# A minibinder on the helical surface of a Streptomyces RidA protein

The binder covered a largely helical surface of a RidA family protein from Streptomyces, where a short turn of helix lay beside a longer helix and its adjoining loop. Exposed aromatic side chains shared this surface with glycines, which left the backbone accessible, and a few polar groups.

Target sequence: MERDAVNPVSWSVGMGFNQGEIVSGHSRTLYISGQTAMSKDGRPEHDGDMAAQLALSVDNVEAVLAEADMSLANLVRLNVYTTDVDLLFQHYGVLSGRLGAAGVAPTTTMLGVNRLAVPGQMVELEGTAVA

Starting binder, 79 residues: SRERGRRITLRINLMMIIAYVEEGEYERAIEAAENLFKQGLITEEQAEKLIEKAEERNAEDVLALVDAAYEEIDEAEKQ

The predicted pose of the binder on its target:
């Protein structure tokens, strides 16, 4: 498997994401449903706490990856949905720390949304991984 | 690495400070600078200068301080 970053401009690389990415010669694609701050029992947690919600959302992405024998290093695509973009960026170190430690820079979209499906949830992570 | 993640966080929030100042959102720029200092991503001196100029609503000086911070990151990455 080969992963080739496609950056006609370079400003995003220092922000932890590539403008595009070509994936060649992979055998498996994992589509990851949106992950929010849900406990193992399906209870929403950390109401009002963006940092804690983001951390648990990343944990839940990692749990899906681990079940497929993958890790954050396998992410090629990440979508971030939030009810408060400014607050998310104030706590972005939670996400960027995890991605940076994994040495991965997935193509990324971040959008503000009116609300997430479950009341009290402020951030949702959707991803695609390859192996 | 952990340092790579810290530099990513710093770059993103410096960009947000630029965007806040350009939109006249100086209170948000102050909060961003305070948050960067609390995370150990900028020095106390850098934070105090950013906050001072943002409180003065001095966009030009805030942007110059942000540019200086970007140059520090770029220098550190060159090794």
């Amino acid at each position: 498997m080969e992963r080739d970053a496609v950056n006609p401009v370079s400003w995003s690389v220092g922000m932890g994401f590539n403008q595009g990415e070509i994936v060649s010669g992979h055998s498996r694609t994992l589509y990851i449903s949106g992950q929010t701050a849900m406990s193992k029992d399906g209870r929403p947690e950390h109401d009002g706490d963006m940092a804690a919600q983001l951390a648990l959302s990343v944990d839940n992405v990692e749990a899906v990856l681990a079940e497929a024998d993958m890790s954050l290093a396998n992410l090629v695509r990440l979508n971030v949905y939030t009810t408060d973009v400014d607050l998310l960026f104030q706590h972005y170190g939670v996400l960027s720390g995890r991605l940076g430690a994994a040495g991965v820079a997935p193509t990324t979209t971040m959008l503000g949304v009116n609300r997430l499906a479950v009341p009290g949830q402020m951030v949702e992570l959707e991803g695609t991984a390859v192996a | 690495s952990r340092e790579r993640g810290r530099r990513i966080t710093l770059r993103i929030n410096l960009m947000m400070i630029i965007a806040y100042v350009e939109e006249g959102e100086y209170e948000r720029a102050i909060e961003a600078a305070e948050n960067l200092f609390k995370q150990g991503l900028i020095t106390e001196e850098q934070a105090e200068k950013l906050i001072e100029k943002a409180e003065e609503r001095n966009a030009e000086d805030v942007l110059a301080l942000v540019d200086a911070a970007y140059e520090e990151i770029d220098e550190a990455e060159k090794q």

The binder's first helix ran across target Gly14, Met15, Phe89, Tyr92, Gly93 and Ser96, while its second reached target Asp86 and Gln90. All structures were computed, as was every verdict on whether a change strengthened, weakened or preserved binding; nothing was measured.

## The polar edge at target Asp86 and Gln90

The first mutant, R28K/E31K, was predicted to stabilize the complex. Binder Lys28 kept the arginine's salt bridge to target Asp86 and also packed against it. Lys31 lay against target Gln90, which Glu31 had only grazed. Removing a negative charge near the aspartate may also have helped. Both lysines were carried forward.

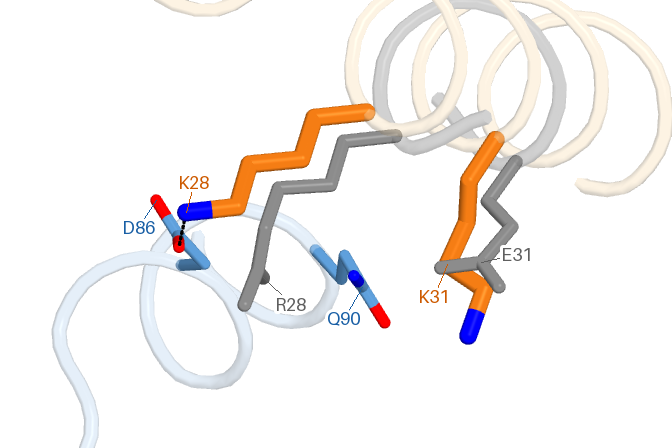
R28K/E31K beside target Asp86 and Gln90, with old side chains in gray, new ones in orange and target residues in blue. In every panel, a dashed line is a polar contact in that particular model; the text goes by what most predictions agree on, which may be fewer bonds.

## The binding face of helix 1

With I8Y/T9L, computed binding went down relative to the best design so far, now the lysine pair. Binder Tyr8 added target Gly14 and Gly100 to the isoleucine's contacts, and Leu9 reached target Tyr92. However, Thr9's hydrogen bond to target Ser96 disappeared, as did binder Asn13's to the target Phe89 backbone. Broader packing apparently did not compensate.

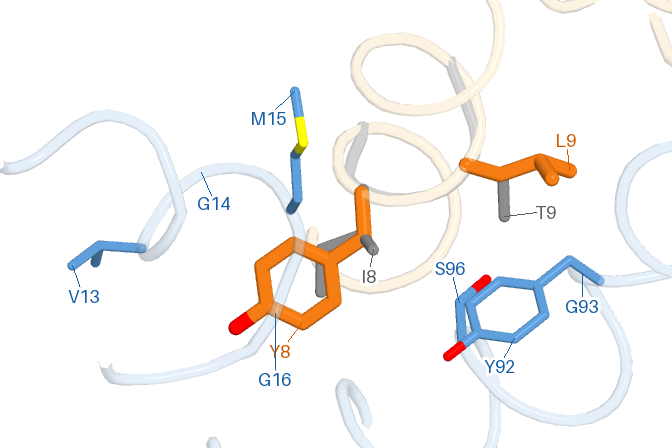
I8Y/T9L with target Gly14, Met15, Tyr92 and Ser96.

S1I/I12Y ranked far worse. Binder Ile1 rested on target Gly100 and Ala101 but lacked the serine's backbone hydrogen bond to Gly100. Tyr12 still met target Met15, Phe89 and Tyr92 and extended to Phe17, though its polar-tipped ring may have suited this hydrophobic cluster poorly.

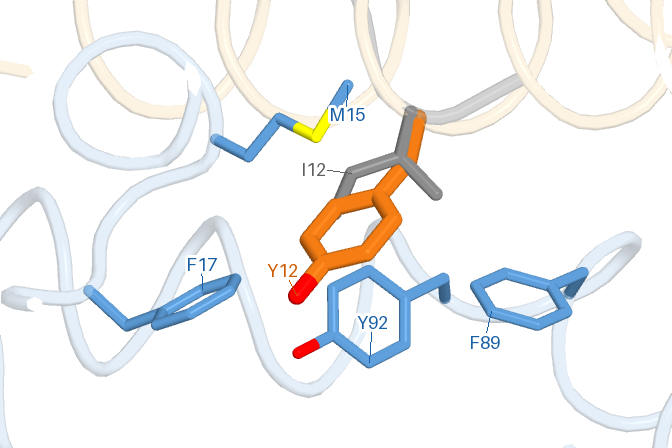
I12Y among target Met15, Phe17, Phe89 and Tyr92.

R11Q/M16I was predicted to bind much more weakly. Binder Gln11 stayed on target Gly14 and gained a hydrogen bond to its backbone, while Ile16 still touched target Phe89. Asn13 again lost its bond to that residue, perhaps because a branched side chain at 16 fitted differently from flexible methionine.

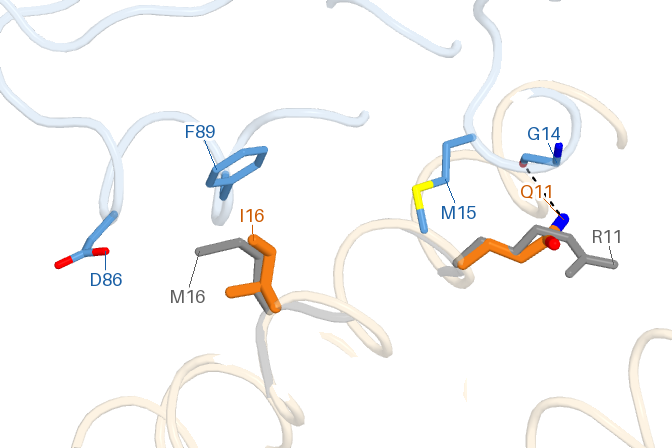
R11Q/M16I near target Gly14, Met15, Asp86 and Phe89.

Computed binding fell steeply for I12V/M15E/M16S, which could not be placed reliably on the target. Binder Ile12, Met15 and Met16 had together covered target Met15, Phe89 and Tyr92. Shrinking two of them and charging the other probably removed too much hydrophobic surface.

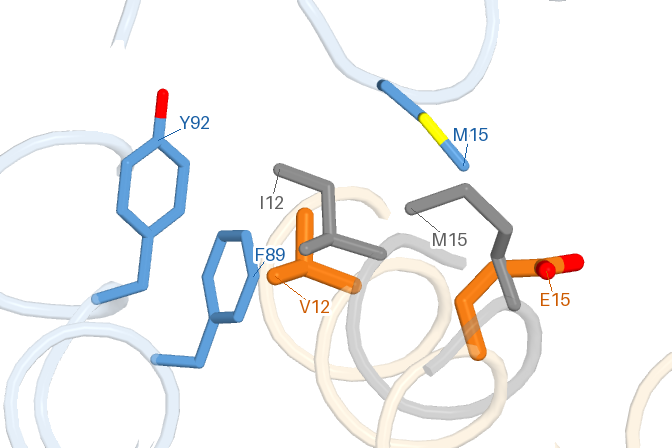
I12V/M15E with target Met15, Phe89 and Tyr92.

G5M/R11L also ranked far worse and yielded no trustworthy binding arrangement. Binder Arg11 had rested on target Gly14, and Gly5 had come close enough for its backbone to hydrogen-bond to target Ser96. A methionine may not have fitted that gap, although its effect was not isolated.

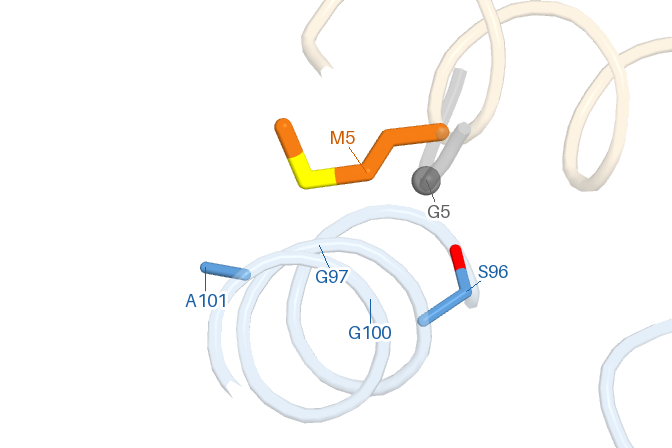
G5M opposite target Ser96, Gly97, Gly100 and Ala101.

## Around the hydrophobic patch

N13I/K31D was predicted to destabilize the complex. Binder Ile13 could not reproduce the asparagine's hydrogen bond and scarcely reached target Phe89. Asp31, shorter than lysine and opposite in charge, lost steady contact with target Gln90. Neither position gained anything in exchange.

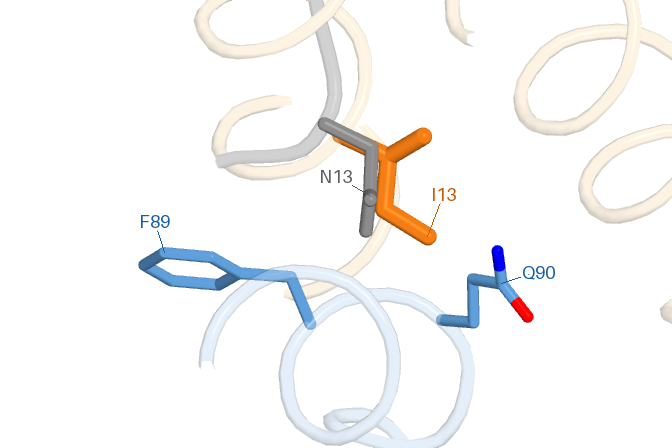
N13I beside target Phe89 and Gln90.

R4Q/M15E was predicted to diminish binding sharply. Binder Arg4 had brushed target Val13, Leu99, Gly100, Val104 and Ala105, whereas Gln4 brushed only Gly100. Glu15 remained against target Met15, plausibly an unfavorable neighbor for a carboxylate, and binder Asn35 stopped packing on target Gln90.

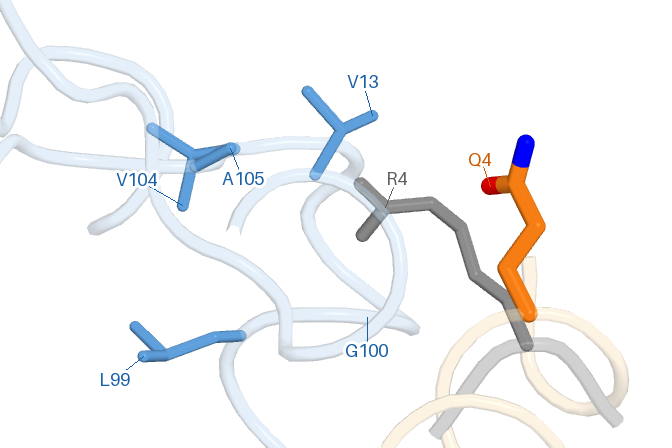
R4Q near target Val13, Leu99, Gly100, Val104 and Ala105.

For I8L/M15W, computed binding dropped a long way. Binder Leu8 kept target Met15 but lost the isoleucine's contacts with Gly16 and Ser96, and the bulky Trp15 found no partner beyond target Met15. The backbone bond from binder Gly5 to target Ser96 also vanished, suggesting that the helix sat differently.

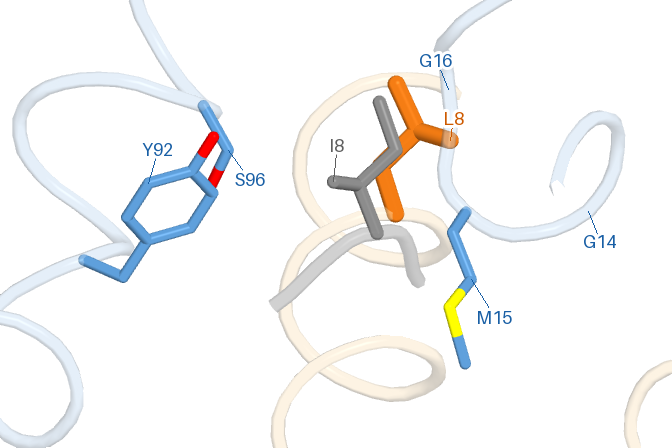
I8L with target Gly14, Met15, Gly16, Tyr92 and Ser96.

R4Q/Y20V ranked much worse, and its position on the target was uncertain. Besides shortening binder Arg4, it removed Tyr20, which had both packed against target Asp86 and hydrogen-bonded to it. Valine had neither the reach nor the hydroxyl for that role.

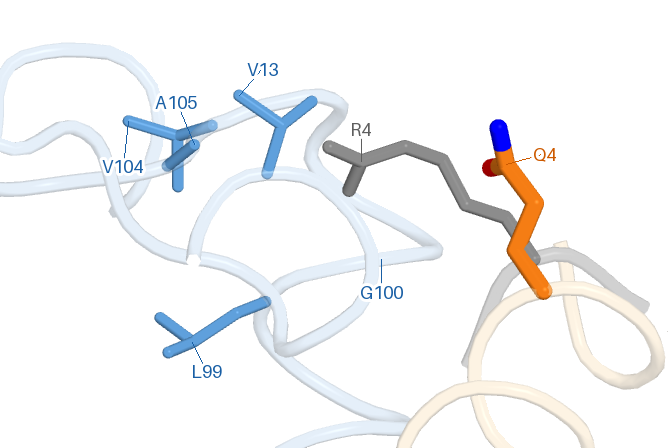
R4Q facing target Leu99, Gly100, Val104 and Ala105.

## Between target Met15 and the Val104 loop

I8R/N35V was predicted to boost binding. Binder Arg8 packed on target Met15 and Gly16, as isoleucine had, and although it left Ser96, it reached the target Val104 backbone with a hydrogen bond. Binder Arg4 now packed on target Gly100 and bonded to its backbone. Exposed carbonyls are natural partners for arginine, which may explain the gain. Val35 gave up the asparagine's hydrogen bond to target Gln90 but kept the packing. This mutant became the best design so far.

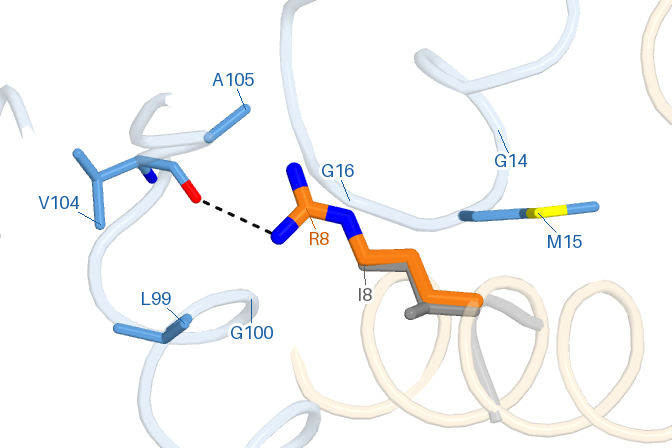
I8R with target Met15, Gly16, Gly100 and Val104.

Against that design, R8Y/M16V was predicted to bind more weakly. Binder Tyr8 spread over target Gly14, Met15, Gly16 and Gly100 but lost the bond to Val104. Val16 stayed on target Phe89, yet Asn13's hydrogen bond disappeared, as it had in the earlier mutants containing Tyr8 or Ile16.

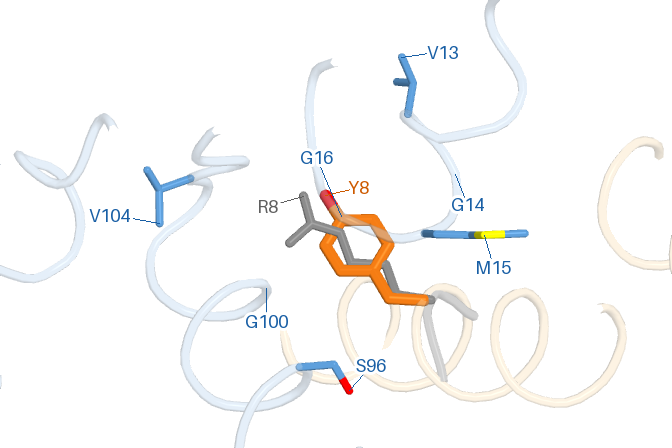
R8Y with target Gly14, Met15, Gly16, Gly100 and Val104.

R8N/Y20E ranked far worse, with no dependable model of the complex. Asparagine at binder position 8 was probably too short to span target Met15 and Val104, and Glu20 put a negative charge where tyrosine had bonded to target Asp86.

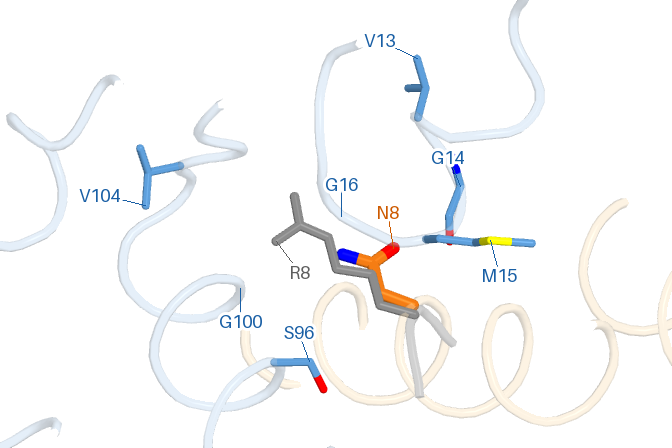
R8N near target Met15, Gly16 and Val104.

## Target Phe89, Tyr92 and their neighbors

Computed binding went up with T9F/I12V, and both changes were carried forward. Binder Phe9 gave up the threonine's bond to target Ser96 but covered Gln90, Tyr92 and Gly93; a flat ring plausibly suited the surface left open by glycine. Val12 kept all of isoleucine's partners, so valine itself was unlikely to explain the earlier triple mutant's decline. Binder Gln39 lost a hydrogen bond to the target Gln90 backbone.

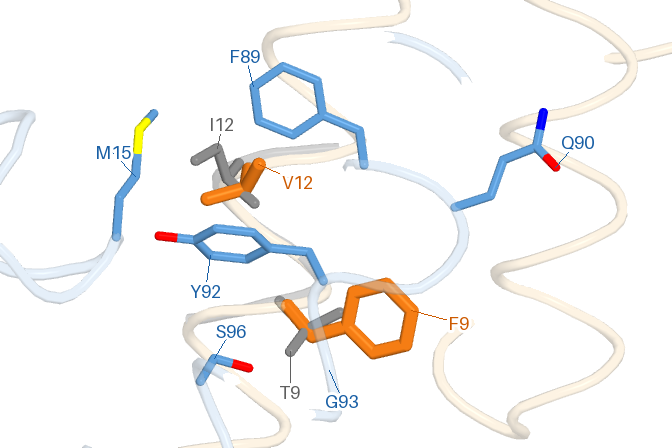
T9F/I12V with target Met15, Phe89, Gln90, Tyr92, Gly93 and Ser96.

R7M/R11A ranked about level with the best design so far and was not kept. Binder Met7, like the arginine, only skimmed target Gly14, while Ala11 touched target Met15 instead of Gly14. Arg11 thus looked dispensable here, hinting that the partner changes mattered in the earlier Gln11 and Leu11 mutants.

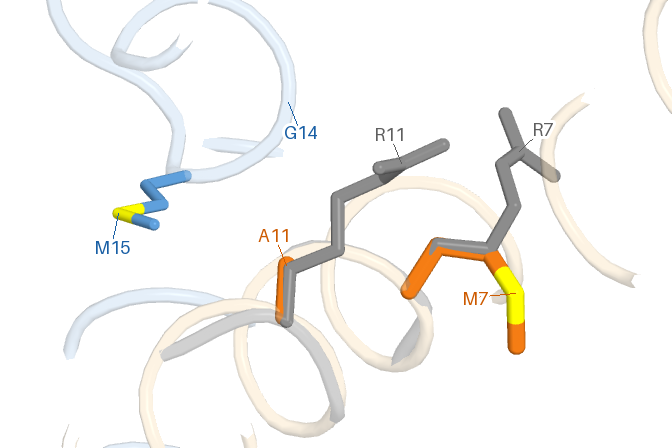
R7M/R11A beside target Gly14 and Met15.

V12I/N13L/M15F was predicted to bind more tightly and was kept. Binder position 12 returned to isoleucine with the same partners. Leu13 replaced the hydrogen bond to target Phe89 with packing, which Ile13 had hardly achieved. Phe15 held target Met15 and also reached Trp11, unlike the earlier tryptophan. Phe9 lost contact with target Gln90, but wider hydrophobic coverage probably outweighed this, with no single change separable as the cause.

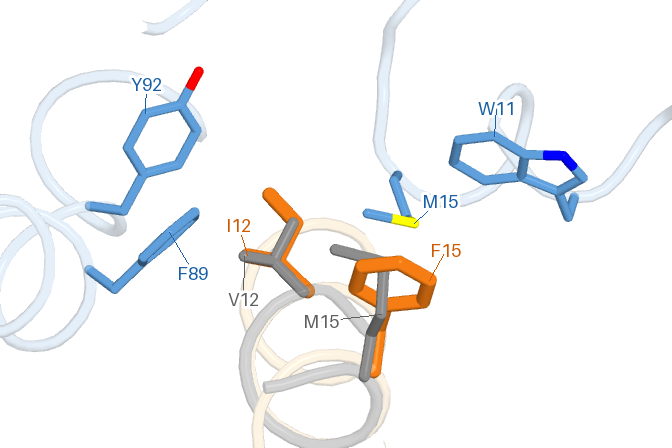
V12I/M15F with target Trp11, Met15, Phe89 and Tyr92.

## What the surface favored

That mutant was the best overall. It carried I8R/T9F/N13L/M15F/R28K/E31K/N35V, ranked far better than the start and had a confidently predicted interface.

Final binder: SRERGRRRFLRILLFMIIAYVEEGEYEKAIKAAEVLFKQGLITEEQAEKLIEKAEERNAEDVLALVDAAYEEIDEAEKQ

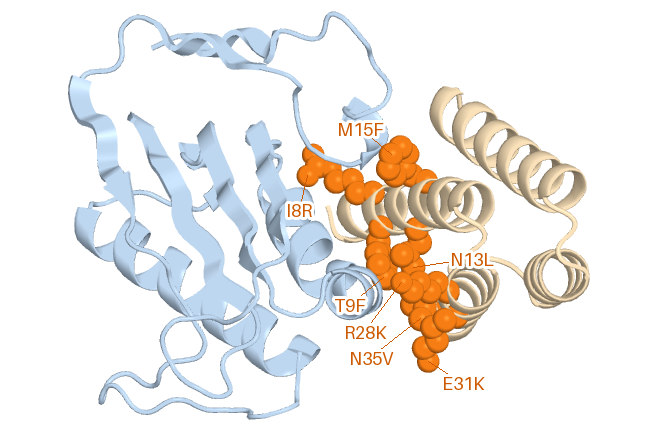
The whole final complex, with the target in pale blue, the binder in pale orange and side chains that differ from the start as orange spheres.

Because changes always came in groups, preferences at single positions remained inferences. The predictions favored a hydrophobic center over target Trp11, Met15, Phe89, Tyr92 and Gly93, supplied by binder Phe9, Ile12 or Val12, Leu13, Phe15 and Met16. At one end, they favored binder Arg4 and Arg8 bonding to the backbone of target Gly100 and Val104, with small Ser1 and Gly5 allowing a close approach. At the other, binder Tyr20 and Lys28 suited target Asp86, while Lys31 and Val35 packed on target Gln90.

The predictions disfavored mutants with acids at binder positions 15, 20 or 31, bulk at 1 or 5, tyrosine at 8 or 12, tryptophan at 15, or replacements for Arg4 or Met16. Extra contacts alone did not ensure a predicted gain; the favored designs paired a well-fitted hydrophobic center with long hydrogen-bond donors at its edges.